Our target was ferrous iron transport protein A, from a Cloacimonadota bacterium, in a sequence that may be one domain of it. Proteins of this family are associated with iron uptake in bacteria. The site combined a helical surface, offering greasy side chains and some positive charge, with the exposed edge of a strand and nearby loops. The binder was a nanobody, and its third binding loop, CDR3, made nearly all the contacts. Every structure here was computed, and so was every verdict on binding; nothing was measured.

The target: MRNKPLNKGHQHNDNQHHHGQKTIHDLRNGESSEIKDILGGRQFINKAESLGIRKGVKITKVSSQMMHGPVTIKVGQTQIALGHRMANKIIVK

The starting nanobody: QVQLQESGGGLVQAGGSLRLSCAASRSSGRLLEWNWYRQPPGMQRELVATIADDGTTNYADSVKGRFTISRDRARNTVYLQMNSLKPEDTGVYYCNALFYHPDLDVTVLYWGQGTQVTVSS

Modelled complex:
Amino acid sequence: MRNKPLNKGHQHNDNQHHHGQKTIHDLRNGESSEIKDILGGRQFINKAESLGIRKGVKITKVSSQMMHGPVTIKVGQTQIALGHRMANKIIVK
Amino acid sequence: QVQLQESGGGLVQAGGSLRLSCAASRSSGRLLEWNWYRQPPGMQRELVATIADDGTTNYADSVKGRFTISRDRARNTVYLQMNSLKPEDTGVYYCNALFYHPDLDVTVLYWGQGTQVTVSS
Repeated sequence: MRNKPLNKGHQHNDNQHHHGQKTIHDLRNGESSEIKDILGGRQFINKAESLGIRKGVKITKVSSQMMHGPVTIKVGQTQIALGHRMANKIIVK
Repeated sequence: QVQLQESGGGLVQAGGSLRLSCAASRSSGRLLEWNWYRQPPGMQRELVATIADDGTTNYADSVKGRFTISRDRARNTVYLQMNSLKPEDTGVYYCNALFYHPDLDVTVLYWGQGTQVTVSS
């Protein structure tokens, strides 16, 4: 008889979003939120933090004609266009 | 984070010249383009000149033939040579730059703080 810890809260249910968690994709244009978590290994997270993308930071979803990507956000005065890989890894409150 | 610093602004008489510089701190990202914008008194910020990574330039009609954008890759610096200046060229001049960071799959737009250009009659 096998007893396996159930850890479904840490897996992406649909390959794009954490089940039951709000992602950056769920923000509307102009909506602000706080980064709750950034998915990935330590090196990936460290690099994101060097650009100002870290847990606890306020972000605003914006539109931009100059930048390409599925999502553009503003962090302070800086605009960041997020590609699919990065956009899928940002969890917000 | 990339920091941009403009310099070279000041007071100049109509018909004169100024050269603006904008230097970027070191970055692991790939530069995609530099832009110069200006904000005249009481007006919205407007695009003045663009230089893409391949060297392609574009200018606002109001400055064509008088302004030249150029860059120095080794110094991570963009320049705006402004000749035949007119009072209507007065404003705060801002540089910005787009950097692509492939390991994160993000593009970041960085703005400088601005430098004042005043052209007197």

Residues are counted straight along each chain, not by an antibody scheme. In the starting model, binder L104 sat among target F44, K47, A48 and L51, while V106 met I80, L82 and M86. The CDR3 backbone hydrogen-bonded to the backbones of target Q79, A81 and G83. Each trial changed the best design so far.

Trial 1 was the substitution L109Y, in CDR3. It was predicted to impair binding. L109 had rested against target M67 and Q79, with a backbone hydrogen bond to Q79. Y109 only grazed T78 and Q79, and that bond was gone, as were contacts made by Q1, L98 and H101. Tyrosine's bulk probably fitted poorly here. The start remained the best design so far.

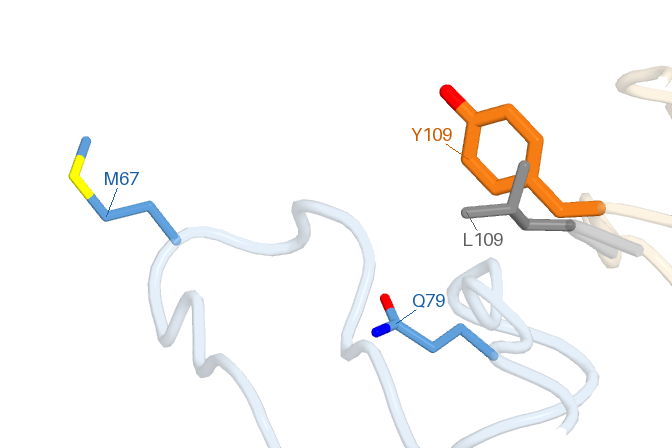
L109Y in trial 1, with the old side chain in gray, the new one in orange and target residues M67 and Q79 in blue. Throughout, dashed lines are the polar contacts of just the one model drawn; only those that persist from model to model count as bonds in the text.

Trial 2 paired D103Y with L109V, both in CDR3. Predicted binding was about level with the start, which stayed in place. D103 had formed a salt bridge with target K47; Y103 gave up that charge pairing but spread over Q43, F44 and K47. V109 kept the backbone bond to Q79 and the contact with M67. Perhaps the aromatic surface made up for the lost charge, though the pair cannot be separated.

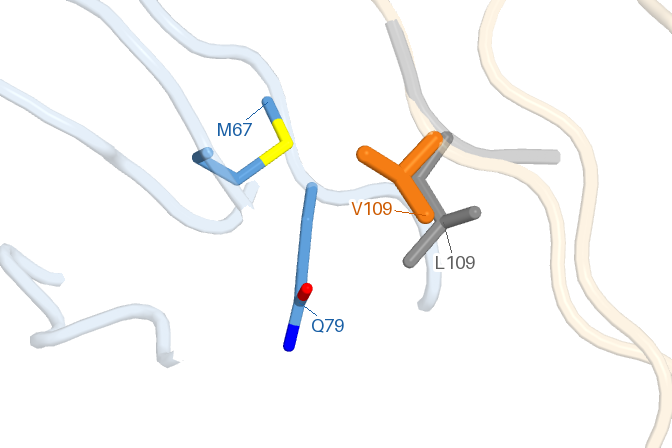
L109V in trial 2, beside target residues M67 and Q79.

Trial 3 combined T107N and L109R. It came out far behind in the prediction, and the start was kept. T107 had touched target M67 and made a backbone bond to A81; L109 had its place by M67 and Q79. The model gave no trustworthy placement for either new residue. A charged arginine in place of a greasy leucine may have contributed.

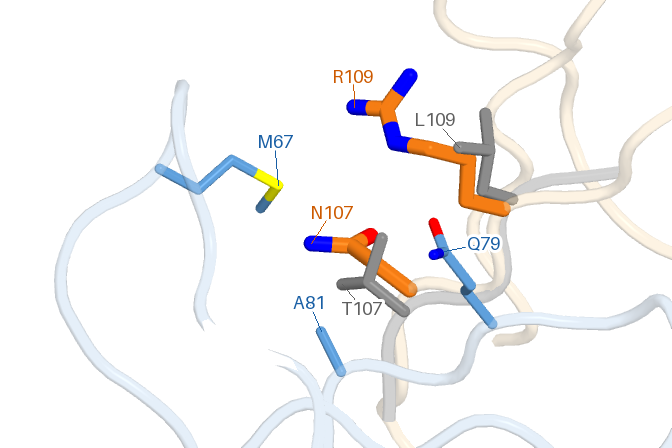
T107N and L109R in trial 3, with target residues M67, Q79 and A81.

Trial 4 brought together L104T and D105A, and was predicted to diminish binding greatly, so the start still led. L104 had filled the greasy patch around F44 and L51, and D105 had held G83 through its backbone. Neither replacement could be placed reliably. Threonine is smaller and more polar than leucine, a likely handicap there, but D105A may share the blame.

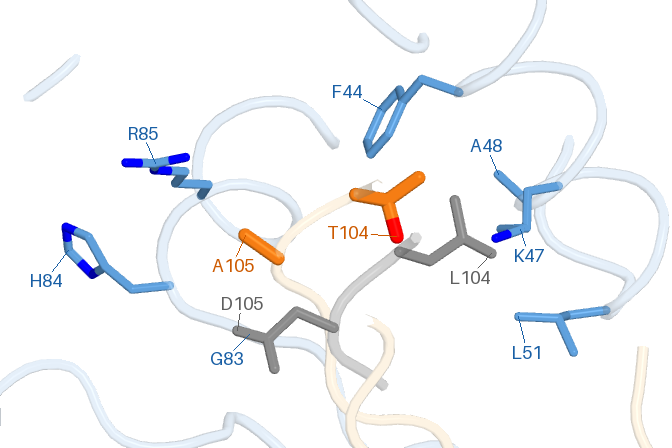
L104T and D105A in trial 4, near target residues F44, K47, A48, L51, G83, H84 and R85.

Trial 5 made three substitutions: L104F, D105E and L109I. It too fell far behind in the prediction, and the start was retained. All three positions had touched the target, at the helical patch, at G83 and at M67 with Q79. No dependable contacts emerged for the new residues. The changes were mostly conservative, and the contacts do not explain so large a drop.

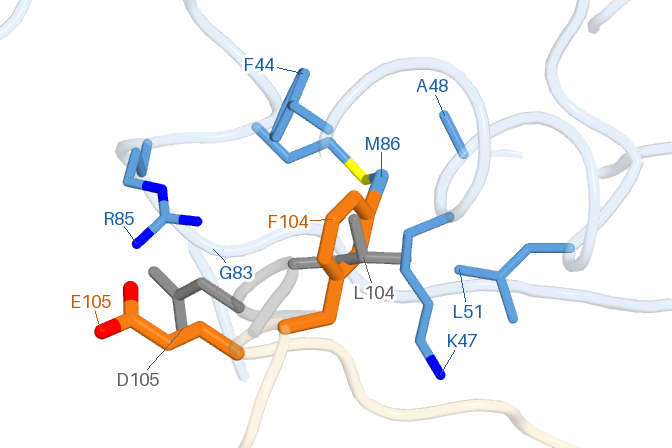
L104F and D105E in trial 5, with target residues F44, K47, A48, L51, G83, R85 and M86.

Trial 6 was a single substitution, L104K. It was predicted to impair binding severely, leaving the start in front. Leucine had been in contact with F44, K47, A48 and L51; lysine had no pose worth trusting. Because nothing else changed, the loss belongs to this residue. A positive charge facing target K47, among greasy neighbors, was probably unwelcome.

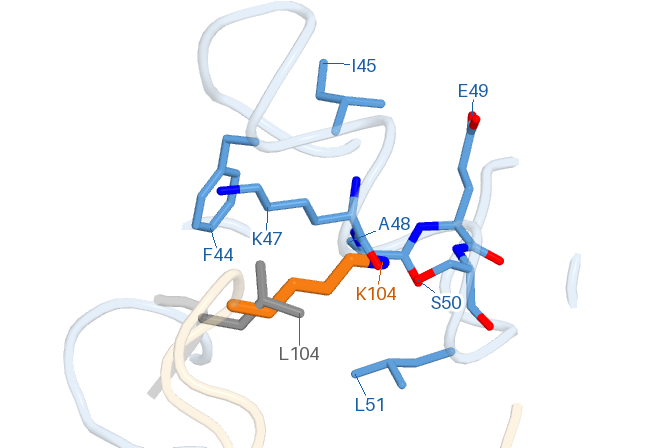
L104K in trial 6, laid onto the earlier design's pose, with target residues F44, I45, K47, A48, E49, S50 and L51.

Trial 7 joined N35V, in CDR1, to V106L and L109H in CDR3. The prediction put it far behind, and the start held its place. N35 had only brushed target M66, whereas V106 had lain against I80, L82 and M86, and L109 against M67 and Q79. None of the new residues settled into a reliable position. With three changes at once, no single cause can be named.

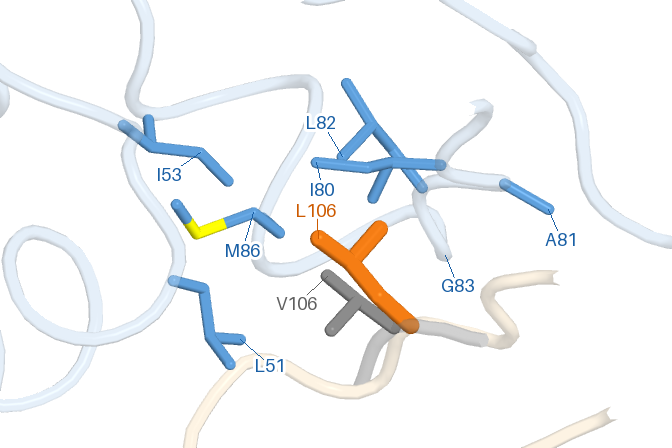
V106L in trial 7, laid onto the earlier design's pose, with target residues L51, I53, I80, A81, L82, G83 and M86.

Trial 8 was H101Y, alone, in CDR3. It was predicted to improve binding and became the best design so far. Histidine had touched target L51, and tyrosine touched the same residue. The backbone bond from Q1 to S50 disappeared, yet the design still gained. Tyrosine's larger aromatic ring may simply have covered L51 better.

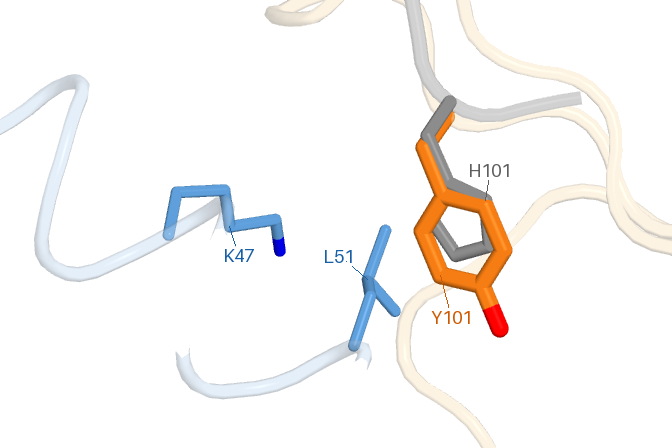
H101Y in trial 8, beside target residues K47 and L51.

Trial 9 added V106T and T107K to that design. Together they were predicted to boost binding, and the result was carried forward. T106 kept L82 but let go of M86; K107 lost its contact with M67 while its backbone still bonded to A81. Elsewhere, Q1 regained its bond to S50, V108 reached L51, and Y37 lost M66. Those gains may have outweighed the losses, but neither substitution can claim the credit alone.

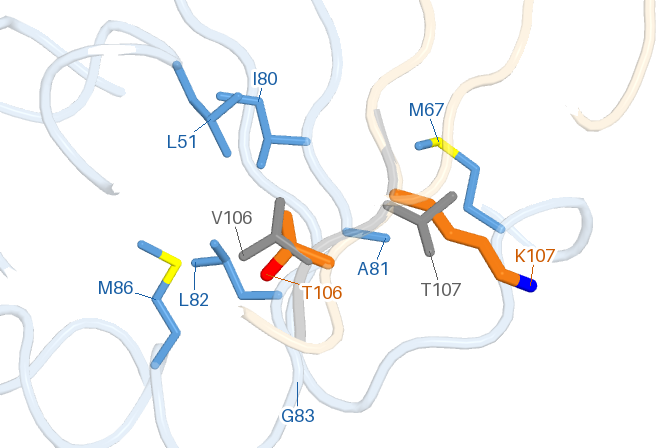
V106T and T107K in trial 9, with target residues L51, M67, I80, A81, L82, G83 and M86.

Trial 10 tested E33S, in CDR1, with D103E. The prediction was about even, so the trial 9 design stayed. E33 had merely skimmed target M66, and S33 had no steady contact. D103 had a salt bridge with K47, but E103, with the same charge on a longer side chain, only grazed K47 and R85. That salt bridge perhaps contributed little.

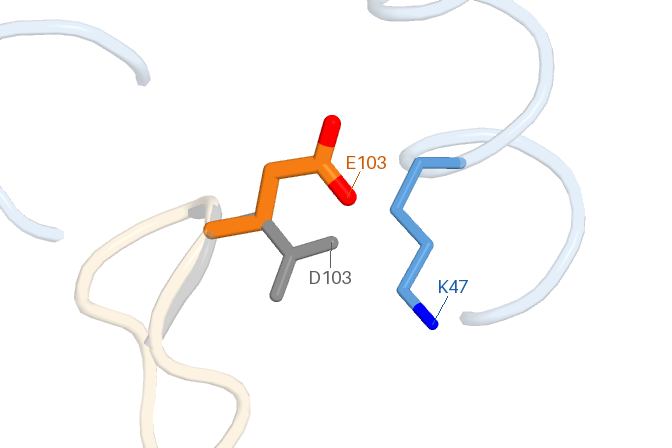
D103E in trial 10, beside target residue K47.

Trial 11 combined E33K with V108T and Y110R. It was predicted to diminish binding, and the trial 9 design remained in the lead. K33 found no steady partner. T108 still met L51 and I80, while R110 kept T78, added Q77 and gained a hydrogen bond to T78. More contacts did not bring a better prediction; threonine's added polarity beside L51 and I80 is one possible reason.

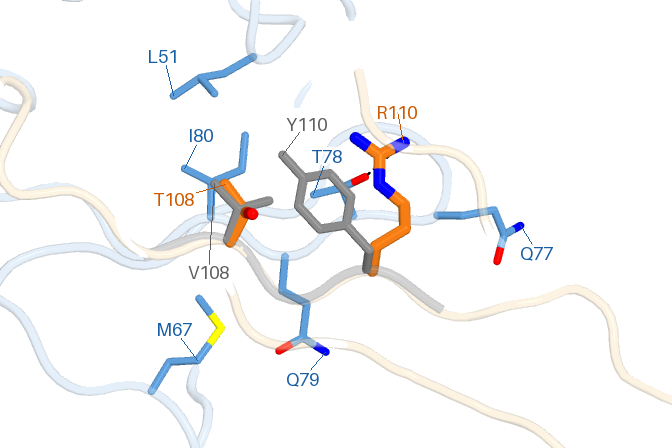
V108T and Y110R in trial 11, with target residues L51, M67, Q77, T78, Q79 and I80.

Trial 12 put W34M, in CDR1, together with L98M and D103Y in CDR3. It came out ahead in the prediction and became the best design so far. Position 34 had no steady contact before or after, and position 98 only skimmed M67 both times. The visible change was at 103, where tyrosine replaced the salt bridge to K47 with contacts to Q43, F44 and K47. That broader aromatic contact probably helped, though the trial does not isolate it.

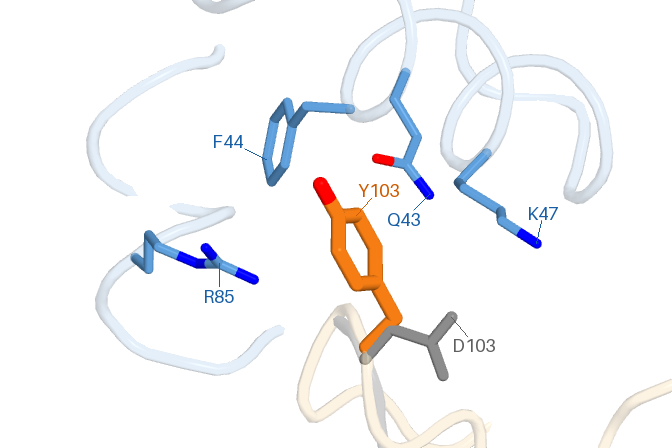
D103Y in trial 12, with target residues Q43, F44, K47 and R85.

Trial 13 was L104Y by itself, and it was predicted to impair binding; the trial 12 design stayed. Y104 held F44, K47 and M86 but lost L51. Binder Y103 lost all three of its target contacts, though the K107 side chain gained a hydrogen bond to the backbone of M67. A second bulky ring may have crowded out the first.

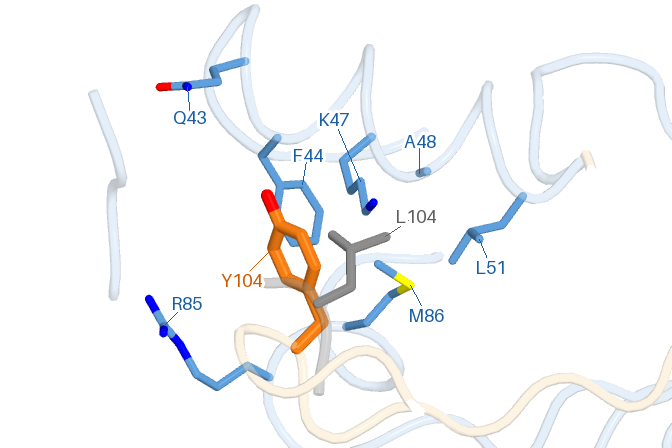
L104Y in trial 13, with target residues Q43, F44, K47, A48, L51, R85 and M86.

Trial 14 paired Y103N with V108T. It fell behind in the prediction, and the trial 12 design was kept. N103 had only a grazing touch on K47, where tyrosine had also covered Q43 and F44. T108 kept I80 but lost L51. Both changes exchanged contact surface for small polar groups, which likely hurt, in shares unknown.

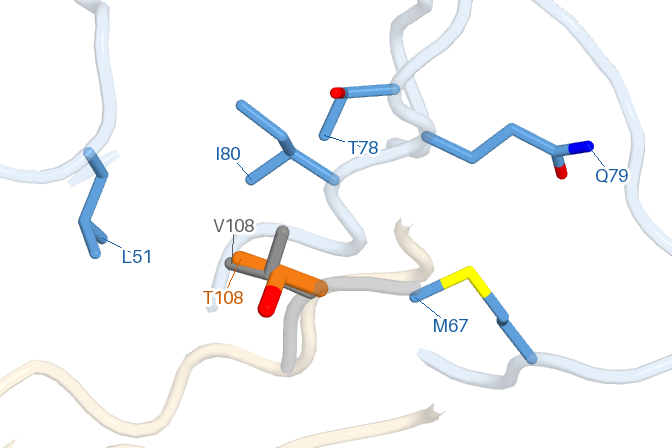
V108T in trial 14, with target residues L51, M67, T78, Q79 and I80.

Trial 15 joined Y101I to L104M. It was predicted to weaken binding greatly, so the trial 12 design held on. I101 hardly reached L51, which Y101 had covered, and M104 kept F44, K47 and M86 but not L51. Both changes thinned the contact with L51, a plausible though partial reason for so steep a fall.

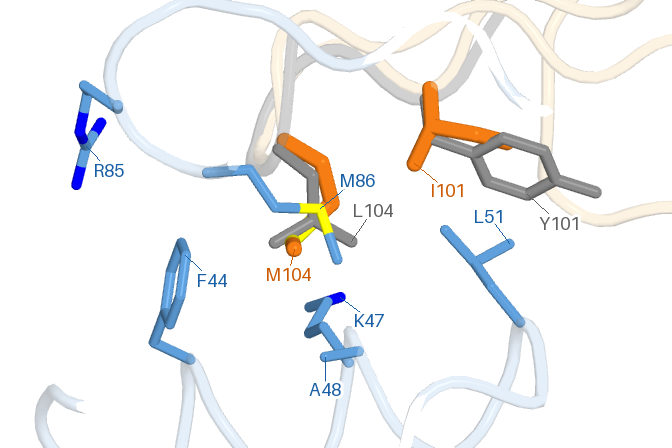
Y101I and L104M in trial 15, with target residues F44, K47, A48, L51, R85 and M86.

Trial 16 combined Y101D, L104M and V108L. It landed far behind in the prediction, and the trial 12 design was retained. D101 formed a salt bridge with K47 but gave up L51. M104 touched everything L104 had, plus A48, and L108 matched V108, while Y103 lost F44. The new charge pair evidently did not make up for the rest.

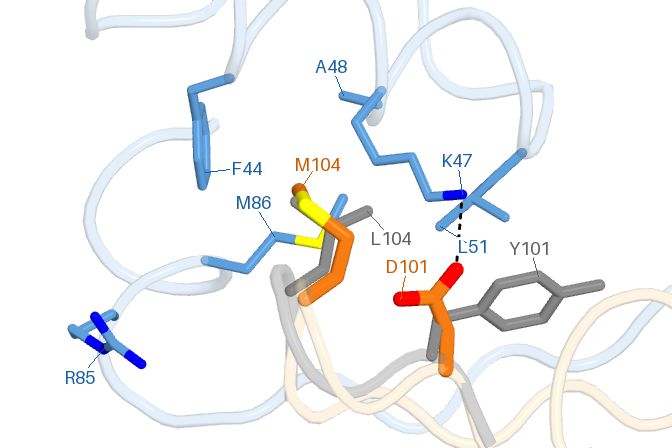
Y101D and L104M in trial 16, with target residues F44, K47, A48, L51, R85 and M86.

That left the trial 12 design as the best overall, predicted to bind far better than the start. It carried W34M, L98M, H101Y, D103Y, V106T and T107K.

The final nanobody: QVQLQESGGGLVQAGGSLRLSCAASRSSGRLLEMNWYRQPPGMQRELVATIADDGTTNYADSVKGRFTISRDRARNTVYLQMNSLKPEDTGVYYCNAMFYYPYLDTKVLYWGQGTQVTVSS

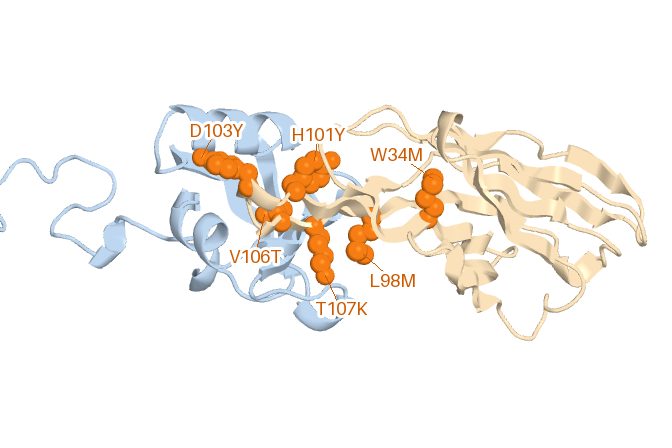
The whole final complex, with the target in pale blue, the binder in pale orange and the changed side chains as orange spheres.

So what did this target want? The predictions favored a CDR3 that set greasy and aromatic side chains on the helical patch while its backbone bonded to the strand edge and G83. Position 104 favored leucine: lysine and tyrosine each lost ground alone, and threonine, phenylalanine and methionine appeared only in losing combinations. Position 101 favored tyrosine against L51, with isoleucine and aspartate both in designs that fell far back. At 103, tyrosine over Q43, F44 and K47 looked best, though it was always tested with other changes.

Along the strand, leucine at 109 was never bettered; valine came closest, and tyrosine alone was worse. Valine at 108 was the safer choice, since threonine sat in two losing trials. Threonine at 106 and lysine at 107 worked as a pair, untested apart. The predictions also advised against valuing a new salt bridge or hydrogen bond for its own sake: D101 and R110 each gained one in designs that lost.